A nanobody against cytidine deaminase, substitution by substitution

The nanobody covers a largely polar surface of cytidine deaminase from Mycoplasmopsis synoviae, made up of a helix near the N-terminus, several loops and the start of a strand.

Target sequence: MTKEKTFFNKLQELLKKSYSPYSKFQVSAIAVDNNDNEYEGVNVENASFPCTVCAETLALSASVLRGSKPGTFKEIHILSSSDNYISPCGLCRQVMSEFMHDDAKIYQYSQNGDYRLETLSEILKHPVRRDDIKSK

Starting nanobody: DVQLVESGGGVVQPGGSLRLSCVASGYSGEIVLMGWYRQAPGKEREKVAHIFSTGVTFYADSAKGRFTISRDESKNTVYLQMNSLRPEDTAAYYCRAAEFLKPDFYWGQGTLVTVSS

A model of the two together, with the target as the first chain:
């Protein structure tokens, strides 16, 4: 079984845990750090949609509690309930830029197990970085 | 090409039950996903349920608690057990499938379910 099929199967099980009563749009994500540790996330909707947490954000942000450090992530695997590949939303791309390498691999699976592969730099060219918010 | 043949539709009174079947043939690889969609007159086609070859299932809210999707051991046949049927369940029910790593999604011709008082 290929690595990608293994992640696809894990993402299917994880997708069931999504809390998406408003949109009915489920997303699951698995982030992988440089030590091959895996961090799971699902979307968690809120009645006030701006308060919704994306699967990618949950996976990456929760990693801090579990001892991983921002800047040490090499890949993320994403599946949604949609037939098509989905790209991370703009907020999640900015979150990714805090945690992941510029050449980190973004695996976007469709429901048939096929995937689109992009790098972080390909999907977010000019994120806000630490240097952008320095006083000088 | 994958061909999907539905059966089990019919006319039933409210509160009744029906079991839909769909048999896939003509596939060359793994059928990774099978499912049921429905389309009522004047409405858009909507997902009812699906099941992956791993056994992982999904149900639309309208189906939860009343409908059960399952696959046979060969994974080429999917069933939809529909209980506690309501007039709003009246629709053409379509089987849908995807082969692993192949871009096409395949549709059956549909089977009509009528729930009438």
């Amino acid at each position: 079984m290929t690595k990608e099929k293994t992640f696809f199967n894990k993402l299917q099980e994880l997708l069931k845990k999504s809390y998406s009563p408003y949109s009915k749009f489920q997303v699951s994500a698995i982030a992988v750090d440089n030590n091959d540790n895996e961090y799971e996330g699902v979307n968690v909707e809120n009645a006030s949609f701006p308060c919704t947490v994306c699967a990618e954000t949950l996976a990456l942000s929760a990693s801090v509690l579990r001892g991983s450090k921002p800047g040490t992530f090499k890949e993320i695997h994403i599946l949604s309930s949609s037939d098509n590949y989905i790209s991370p939303c703009g907020l999640c791309r900015q979150v990714m830029s805090e945690f992941m390498h510029d050449d980190a691999k973004i695996y976007q699976y469709s429901q048939n197990g096929d995937y689109r592969l992009e790098t972080l730099s390909e999907i977010l060219k000019h994120p806000v970085r630490r240097d952008d918010i320095k006083s000088k | 090409d994958v061909q999907l043949v539905e059966s089990g539709g019919g006319v039933v009174q409210p509160g009744g039950s029906l079991r839909l079947s769909c048999v896939a043939s003509g596939y060359s690889g793994e059928i990774v996903l099978m499912g049921w969609y429905r389309q009522a007159p004047g409405k858009e086609r909507e997902k009812v349920a699906h099941i992956f070859s791993t056994g992982v299932t999904f149900y639309a809210d309208s189906a939860k608690g009343r409908f059960t999707i399952s696959r046979d051991e060969s994974k080429n046949t999917v069933y939809l057990q529909m209980n506690s049927l309501r007039p709003e369940d009246t629709a053409a029910y379509y089987c849908r499938a995807a082969e692993f790593l192949k871009p096409d999604f395949y549709w059956g011709q549909g089977t009509l379910v009528t729930v009438s008082s």

All structures and outcomes here are computed with a prediction model, and none is measured. Numbering runs sequentially along each chain, without an antibody scheme. Substitutions are always in the nanobody, and each mutant is made from and compared with the baseline, the best design so far.

1. In CDR2, Phe52 packs against the target's Gln12, while Phe58 only grazes its Gln26. What does Phe52→Tyr + Phe58→Met do? It is predicted to improve binding and becomes the baseline. Tyr52 keeps the old contact and hydrogen-bonds to target Gln111, while Met58 settles against target Leu15 and Gln26. The added hydroxyl and the flexible methionine may both help.

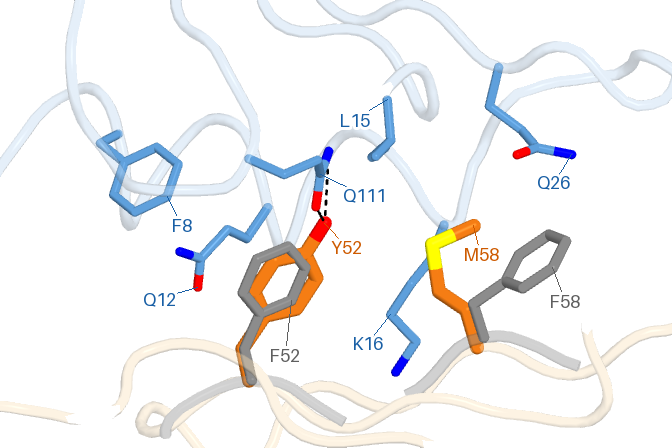
Phe52→Tyr + Phe58→Met near target Gln12, Leu15, Gln26 and Gln111, with old side chains gray, new ones orange and target residues blue. Each close-up shows one of several predicted models, with close polar atoms joined by dashes; a bond that most other predictions lack is treated as absent in the text.

2. Tyr52 touches target Gln12 and Gln111, and Leu101 in CDR3 lies against target Asp114, its backbone bonded to target Asn112. How does Tyr52→Ser + Leu101→Thr fare? The calculation strongly disfavors it and finds no reliable docking position. Both side chains shrink, which probably costs packing.

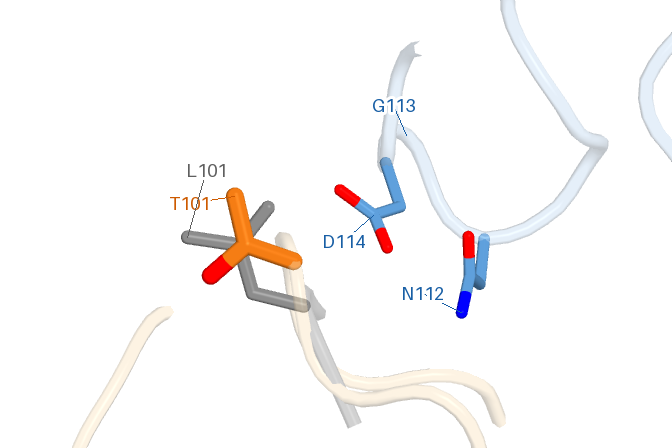
Leu101→Thr beside target Asn112, Gly113 and Asp114.

3. Leu33 brushes target Gln111, while Thr54 rests on target Asn9 and hydrogen-bonds to its Gln12. What follows from Leu33→Ala + Thr54→Ile? The modelled interaction gets weaker. Ala33 makes no lasting contact, and Ile54 packs on target Asn9, Gln12 and Glu13. Its extra packing may not repay the lost hydrogen bond.

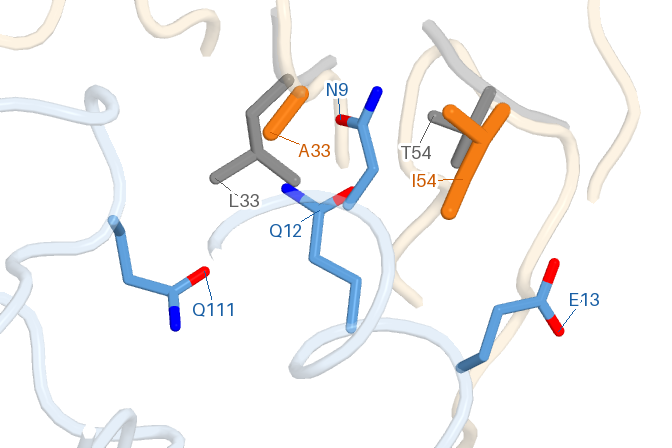
Thr54→Ile + Leu33→Ala with target Asn9, Gln12, Glu13 and Gln111.

4. Glu30 in CDR1 forms a salt bridge with target Lys5. With Thr54 still bonded to target Gln12, what comes of Glu30→Arg + Thr54→Asn? By the model, this mutant is far less likely to bind, and its placement is uncertain. Arginine facing lysine could repel, though Asn54 may also contribute.

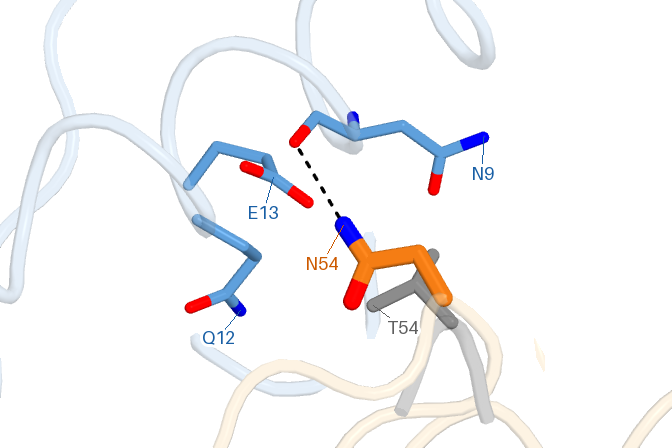
Thr54→Asn near target Asn9, Gln12 and Glu13.

5. Phe100 lies on target Lys5 and Gly113, and Tyr52 on target Gln12 and Gln111. What is the effect of Tyr52→Gln + Phe100→Gln? It is predicted to impair binding severely, leaving no dependable complex. Glutamine can form hydrogen bonds but presumably cannot replace a ring's broad packing face.

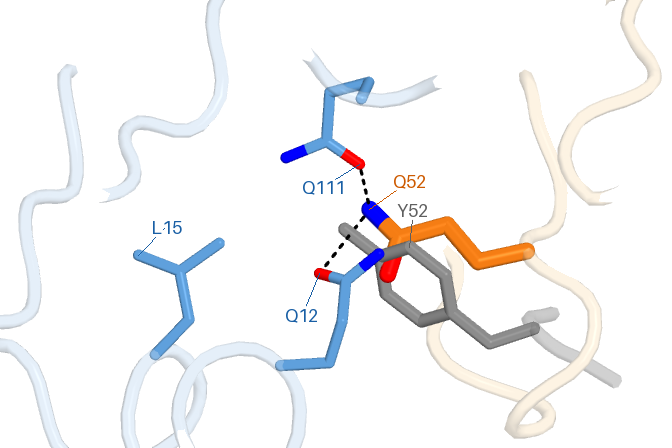
Tyr52→Gln among target Gln12, Leu15 and Gln111.

6. Val56 sits against the target helix at Gln12, Glu13 and Lys16, and Glu30 pairs with target Lys5. Where does Glu30→Pro + Val56→Ile lead? To what is expected to be a much weaker binder, with no settled placement. Proline removes the charge and constrains CDR1, so the modest enlargement at 56 need not be the cause.

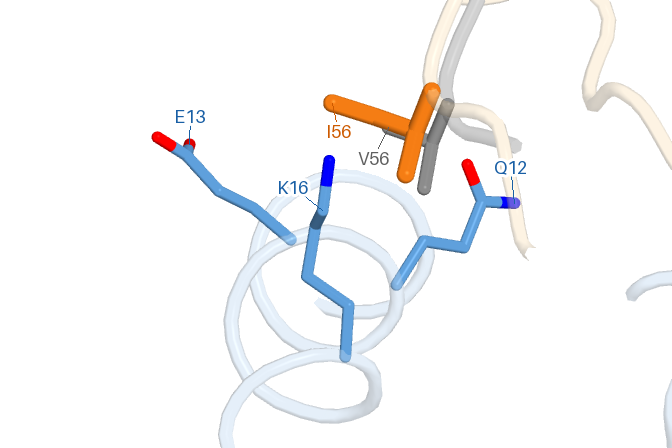
Val56→Ile against target Gln12, Glu13 and Lys16.

7. Val56 occupies that same helix site, while Lys102 hydrogen-bonds to target Asn112 through the backbone. What about Val56→Tyr + Lys102→Gln? The calculation heavily disfavors the pair and cannot position the nanobody with confidence. Tyrosine may be too bulky here, although losing the lysine could also matter.

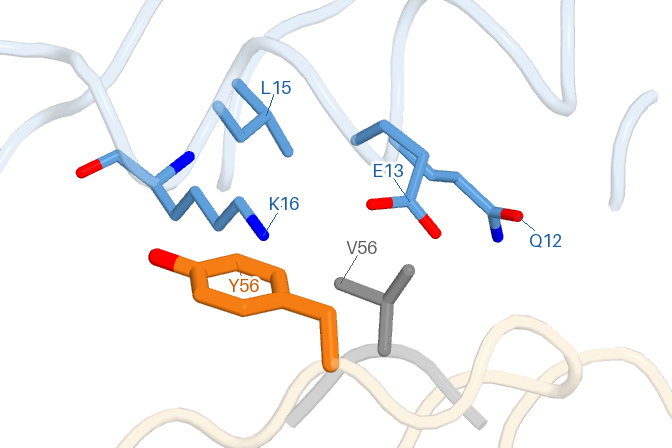
Val56→Tyr with target Gln12, Glu13, Leu15 and Lys16.

8. Thr54 touches target Asn9 and bonds to its Gln12. What happens with Thr54→Ser alone? The modelled interaction gets stronger, and this mutant is the new baseline. Ser54 keeps the hydrogen bond but leaves Asn9, while the nanobody's Val32 regains an earlier contact with target Phe8. A small hydroxyl side chain may let the nanobody seat better on the helix.

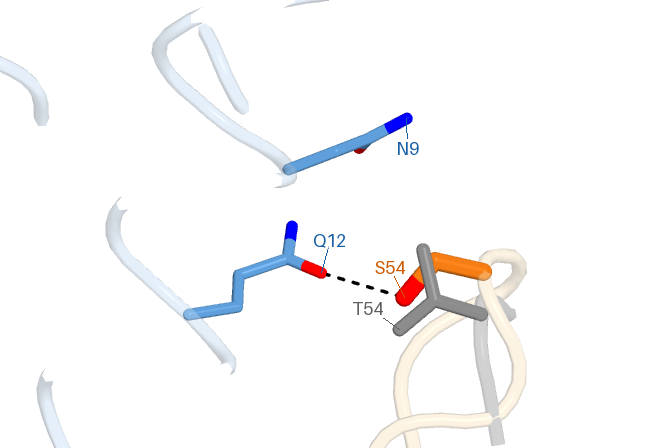
Thr54→Ser beside target Asn9 and Gln12.

9. Thr57 and Pro103 only skim target Lys16 and Asn112, respectively. How does the model treat Thr57→Ile + Pro103→Asp? It predicts impaired binding. Ile57 remains peripheral, but Asp103 lands close to target Asp114, making repulsion between like charges a plausible cause.

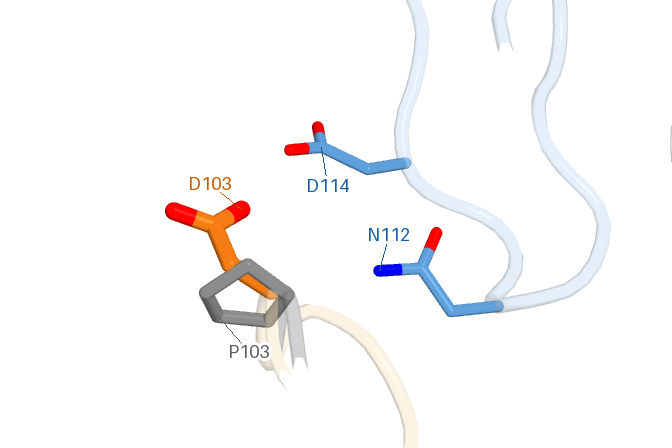
Pro103→Asp near target Asn112 and Asp114.

10. Met58 now spans target Leu15, Lys16 and Gln26, and Pro103 lies at the edge of target Asn112. What does Met58→Thr + Pro103→Asn bring? A mutant far less likely to bind, by the model, with no trustworthy docking position. Threonine probably lacks methionine's reach, and losing proline may loosen CDR3.

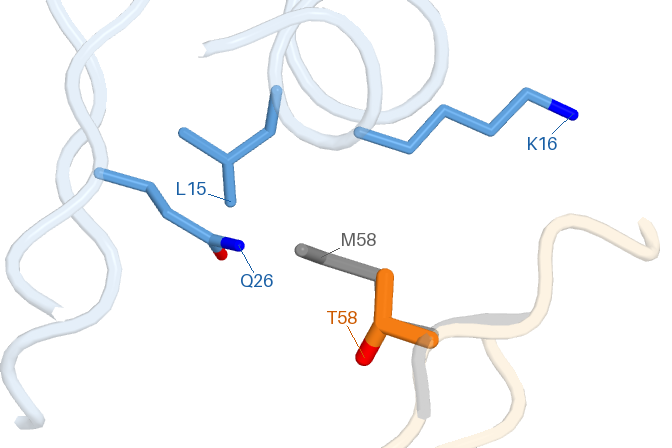
Met58→Thr facing target Leu15, Lys16 and Gln26.

11. Leu33 has slight contact with target Gln111, while Tyr52 bonds to that residue and packs on target Phe8 and Gln12. What is the result of Leu33→Phe + Tyr52→His? Binding is predicted to suffer greatly, and no convincing complex emerges. Histidine may be too short to stand in for tyrosine, or Phe33 may crowd it.

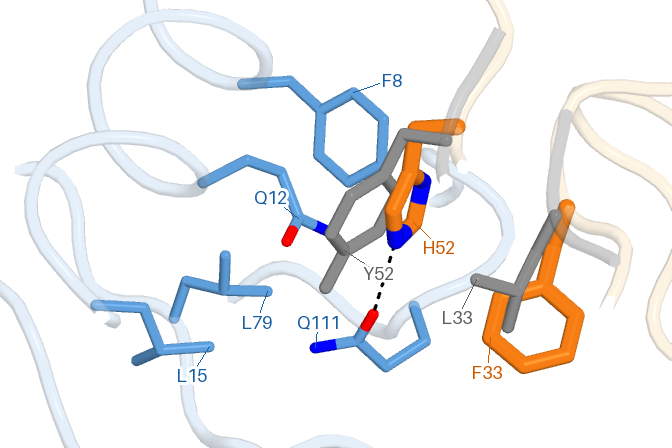
Tyr52→His + Leu33→Phe with target Phe8, Gln12, Leu15, Leu79 and Gln111.

12. Leu101 touches target Asn112 and Asp114, and Phe105 packs on target Asp83 and Gln111. How does Leu101→Arg + Phe105→Tyr compare? It is favored by the calculation and takes over as the baseline. Arg101 keeps the backbone bond to Asn112 and lies along target Gly113, Asp114 and Tyr115, while Tyr105 stays on Asp83. A long, positive side chain plausibly suits this acidic stretch, though the credit cannot be divided.

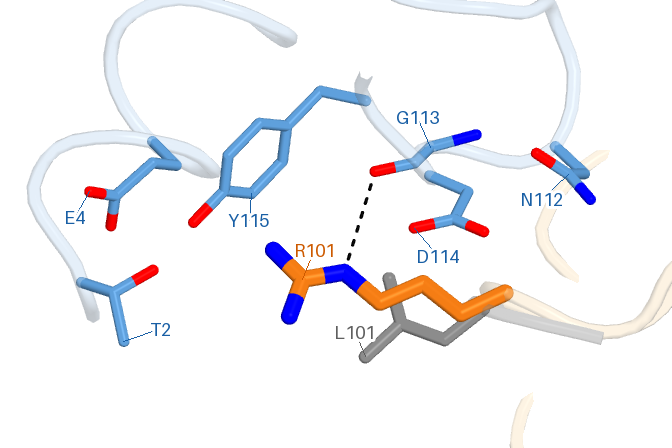
Leu101→Arg alongside target Asn112, Gly113, Asp114 and Tyr115.

13. Glu30 reaches target Lys5, and Tyr52 meets target Phe8, Gln12 and Gln111. What do you expect of Glu30→Asp + Tyr52→Arg? The modelled interaction gets much weaker, with no well-defined placement. Aspartate keeps the charge but shortens the reach, and arginine may fit the ring's site poorly.

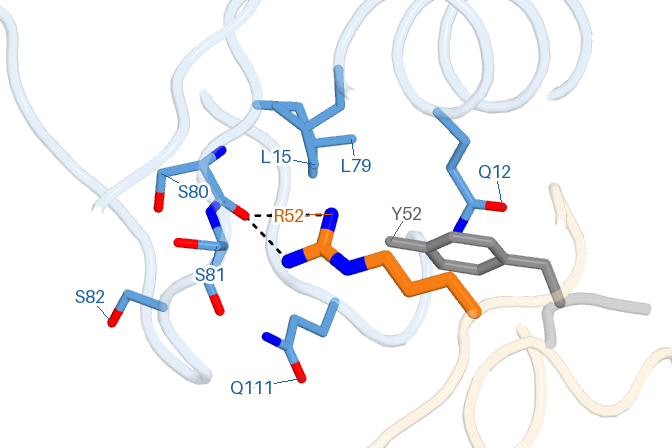
Tyr52→Arg near target Gln12, Leu15, Leu79, Ser81 and Gln111.

14. Ser53 has no persistent contact with the target. What does Ser53→Asp change? Predicted binding stays about the same, so the baseline stands. Asp53 forms a salt bridge with target Lys5 while Glu30 loses its own, apparently trading one partner for another.

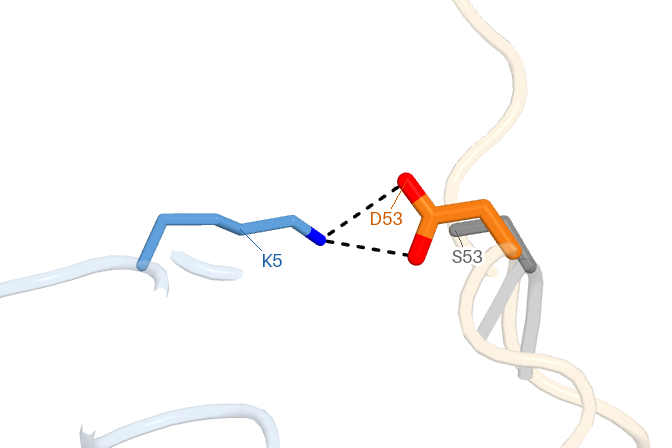
Ser53→Asp beside target Lys5.

15. Glu30 pairs with target Lys5, and Glu99 lightly touches target Asn112. How does Glu30→Pro + Glu99→Ser turn out? It is expected to be a far weaker binder. Ser99 stays marginal and Pro30 falls out of contact. The likely cost is the salt bridge, which nothing replaces this time.

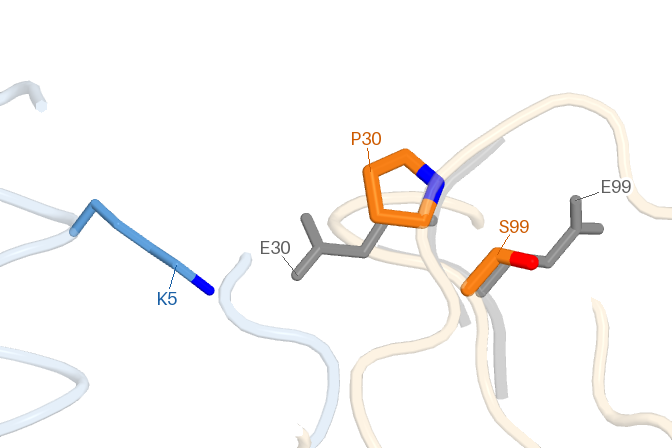
Glu30→Pro + Glu99→Ser with target Lys5.

16. Arg96 forms a salt bridge with target Asp83, and Tyr105 packs against the same residue. What happens under Arg96→His + Tyr105→Asn? The calculation disfavors it by a wide margin. Neither shorter side chain keeps a steady contact, so the nanobody probably loses its hold on this loop.

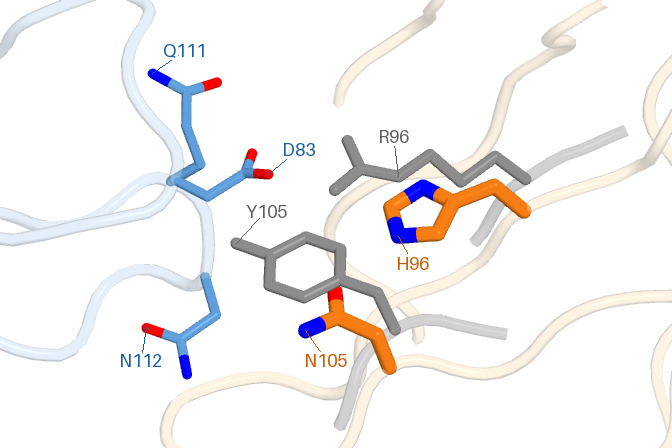
Tyr105→Asn + Arg96→His near target Asp83, Gln111 and Asn112.

17. Phe100 covers target Lys5 and Gly113, and Tyr105 rests on target Asp83. What is the verdict on Phe100→Leu + Tyr105→Arg? The modelled interaction weakens sharply. Leu100 retains only Lys5, Arg105 hydrogen-bonds to the backbone of Asp83, and Arg101 slips off Gly113. The new bond seems a poor exchange for aromatic packing.

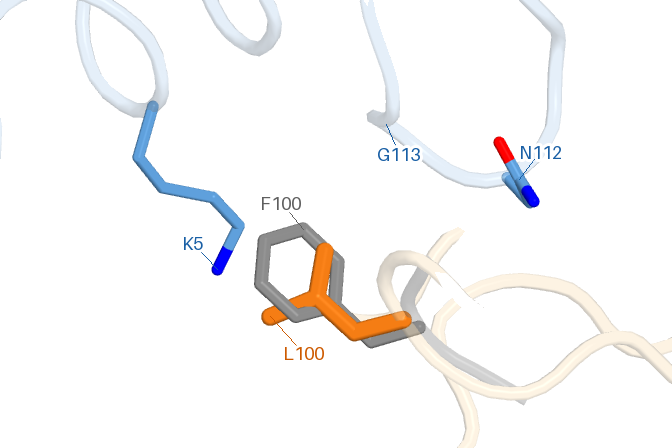
Phe100→Leu with target Lys5, Asn112 and Gly113.

18. Asp104 makes no regular contact with the target. Does Asp104→Glu matter? Predicted binding is essentially unchanged, and the baseline is kept. Glu104 also stays clear of the target, which probably explains the lack of effect.

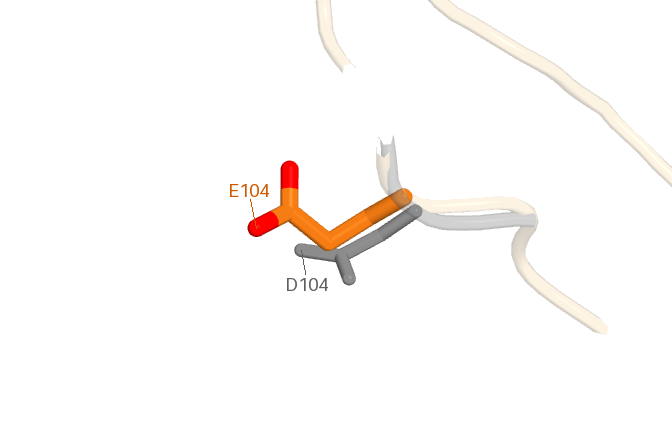
Asp104→Glu, with no target residue close enough to draw.

The best design is mutant 12, carrying Phe52→Tyr + Thr54→Ser + Phe58→Met + Leu101→Arg + Phe105→Tyr. It is expected to be a much stronger binder than the starting nanobody, and its interface is modelled with confidence.

Final nanobody: DVQLVESGGGVVQPGGSLRLSCVASGYSGEIVLMGWYRQAPGKEREKVAHIYSSGVTMYADSAKGRFTISRDESKNTVYLQMNSLRPEDTAAYYCRAAEFRKPDYYWGQGTLVTVSS

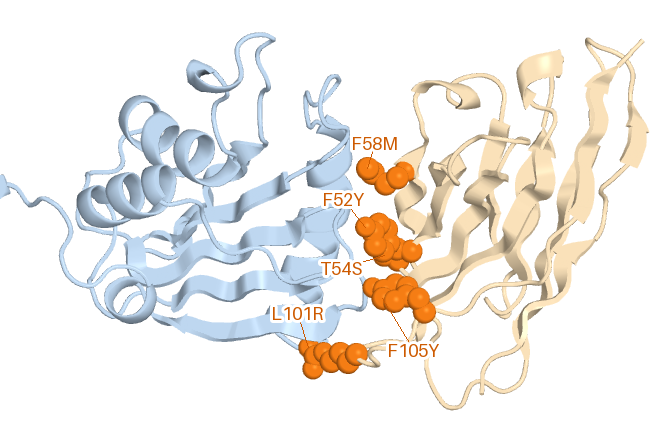
The whole final complex, with the target pale blue, the nanobody pale orange and side chains that differ from the start as orange spheres.

Along the target helix, the predictions favor a nanobody with tyrosine at 52, packing on Phe8 and Gln12 and bonding to nearby Gln111, and a small hydroxyl at 54 for Gln12. Compact Val56 and flexible Met58 cover the helix around Lys16. In CDR3, they favor aromatic rings at 100 and 105, a long arginine at 101 along target Gly113 to Tyr115, and backbone bonds from 101 and 102 to target Asn112. Salt bridges join Glu30 to target Lys5, Arg96 to target Asp83, and the framework's Asp61, never varied, to target Lys24.

The predictions argue against replacing the rings at 52, 100 and 105 with smaller or nonaromatic side chains, leaving target Lys5 or Asp83 without an opposite charge, and putting an acid at 103 beside target Asp114. Most of these lessons come from paired substitutions, and only the predicted gain from Ser54 belongs to a single change.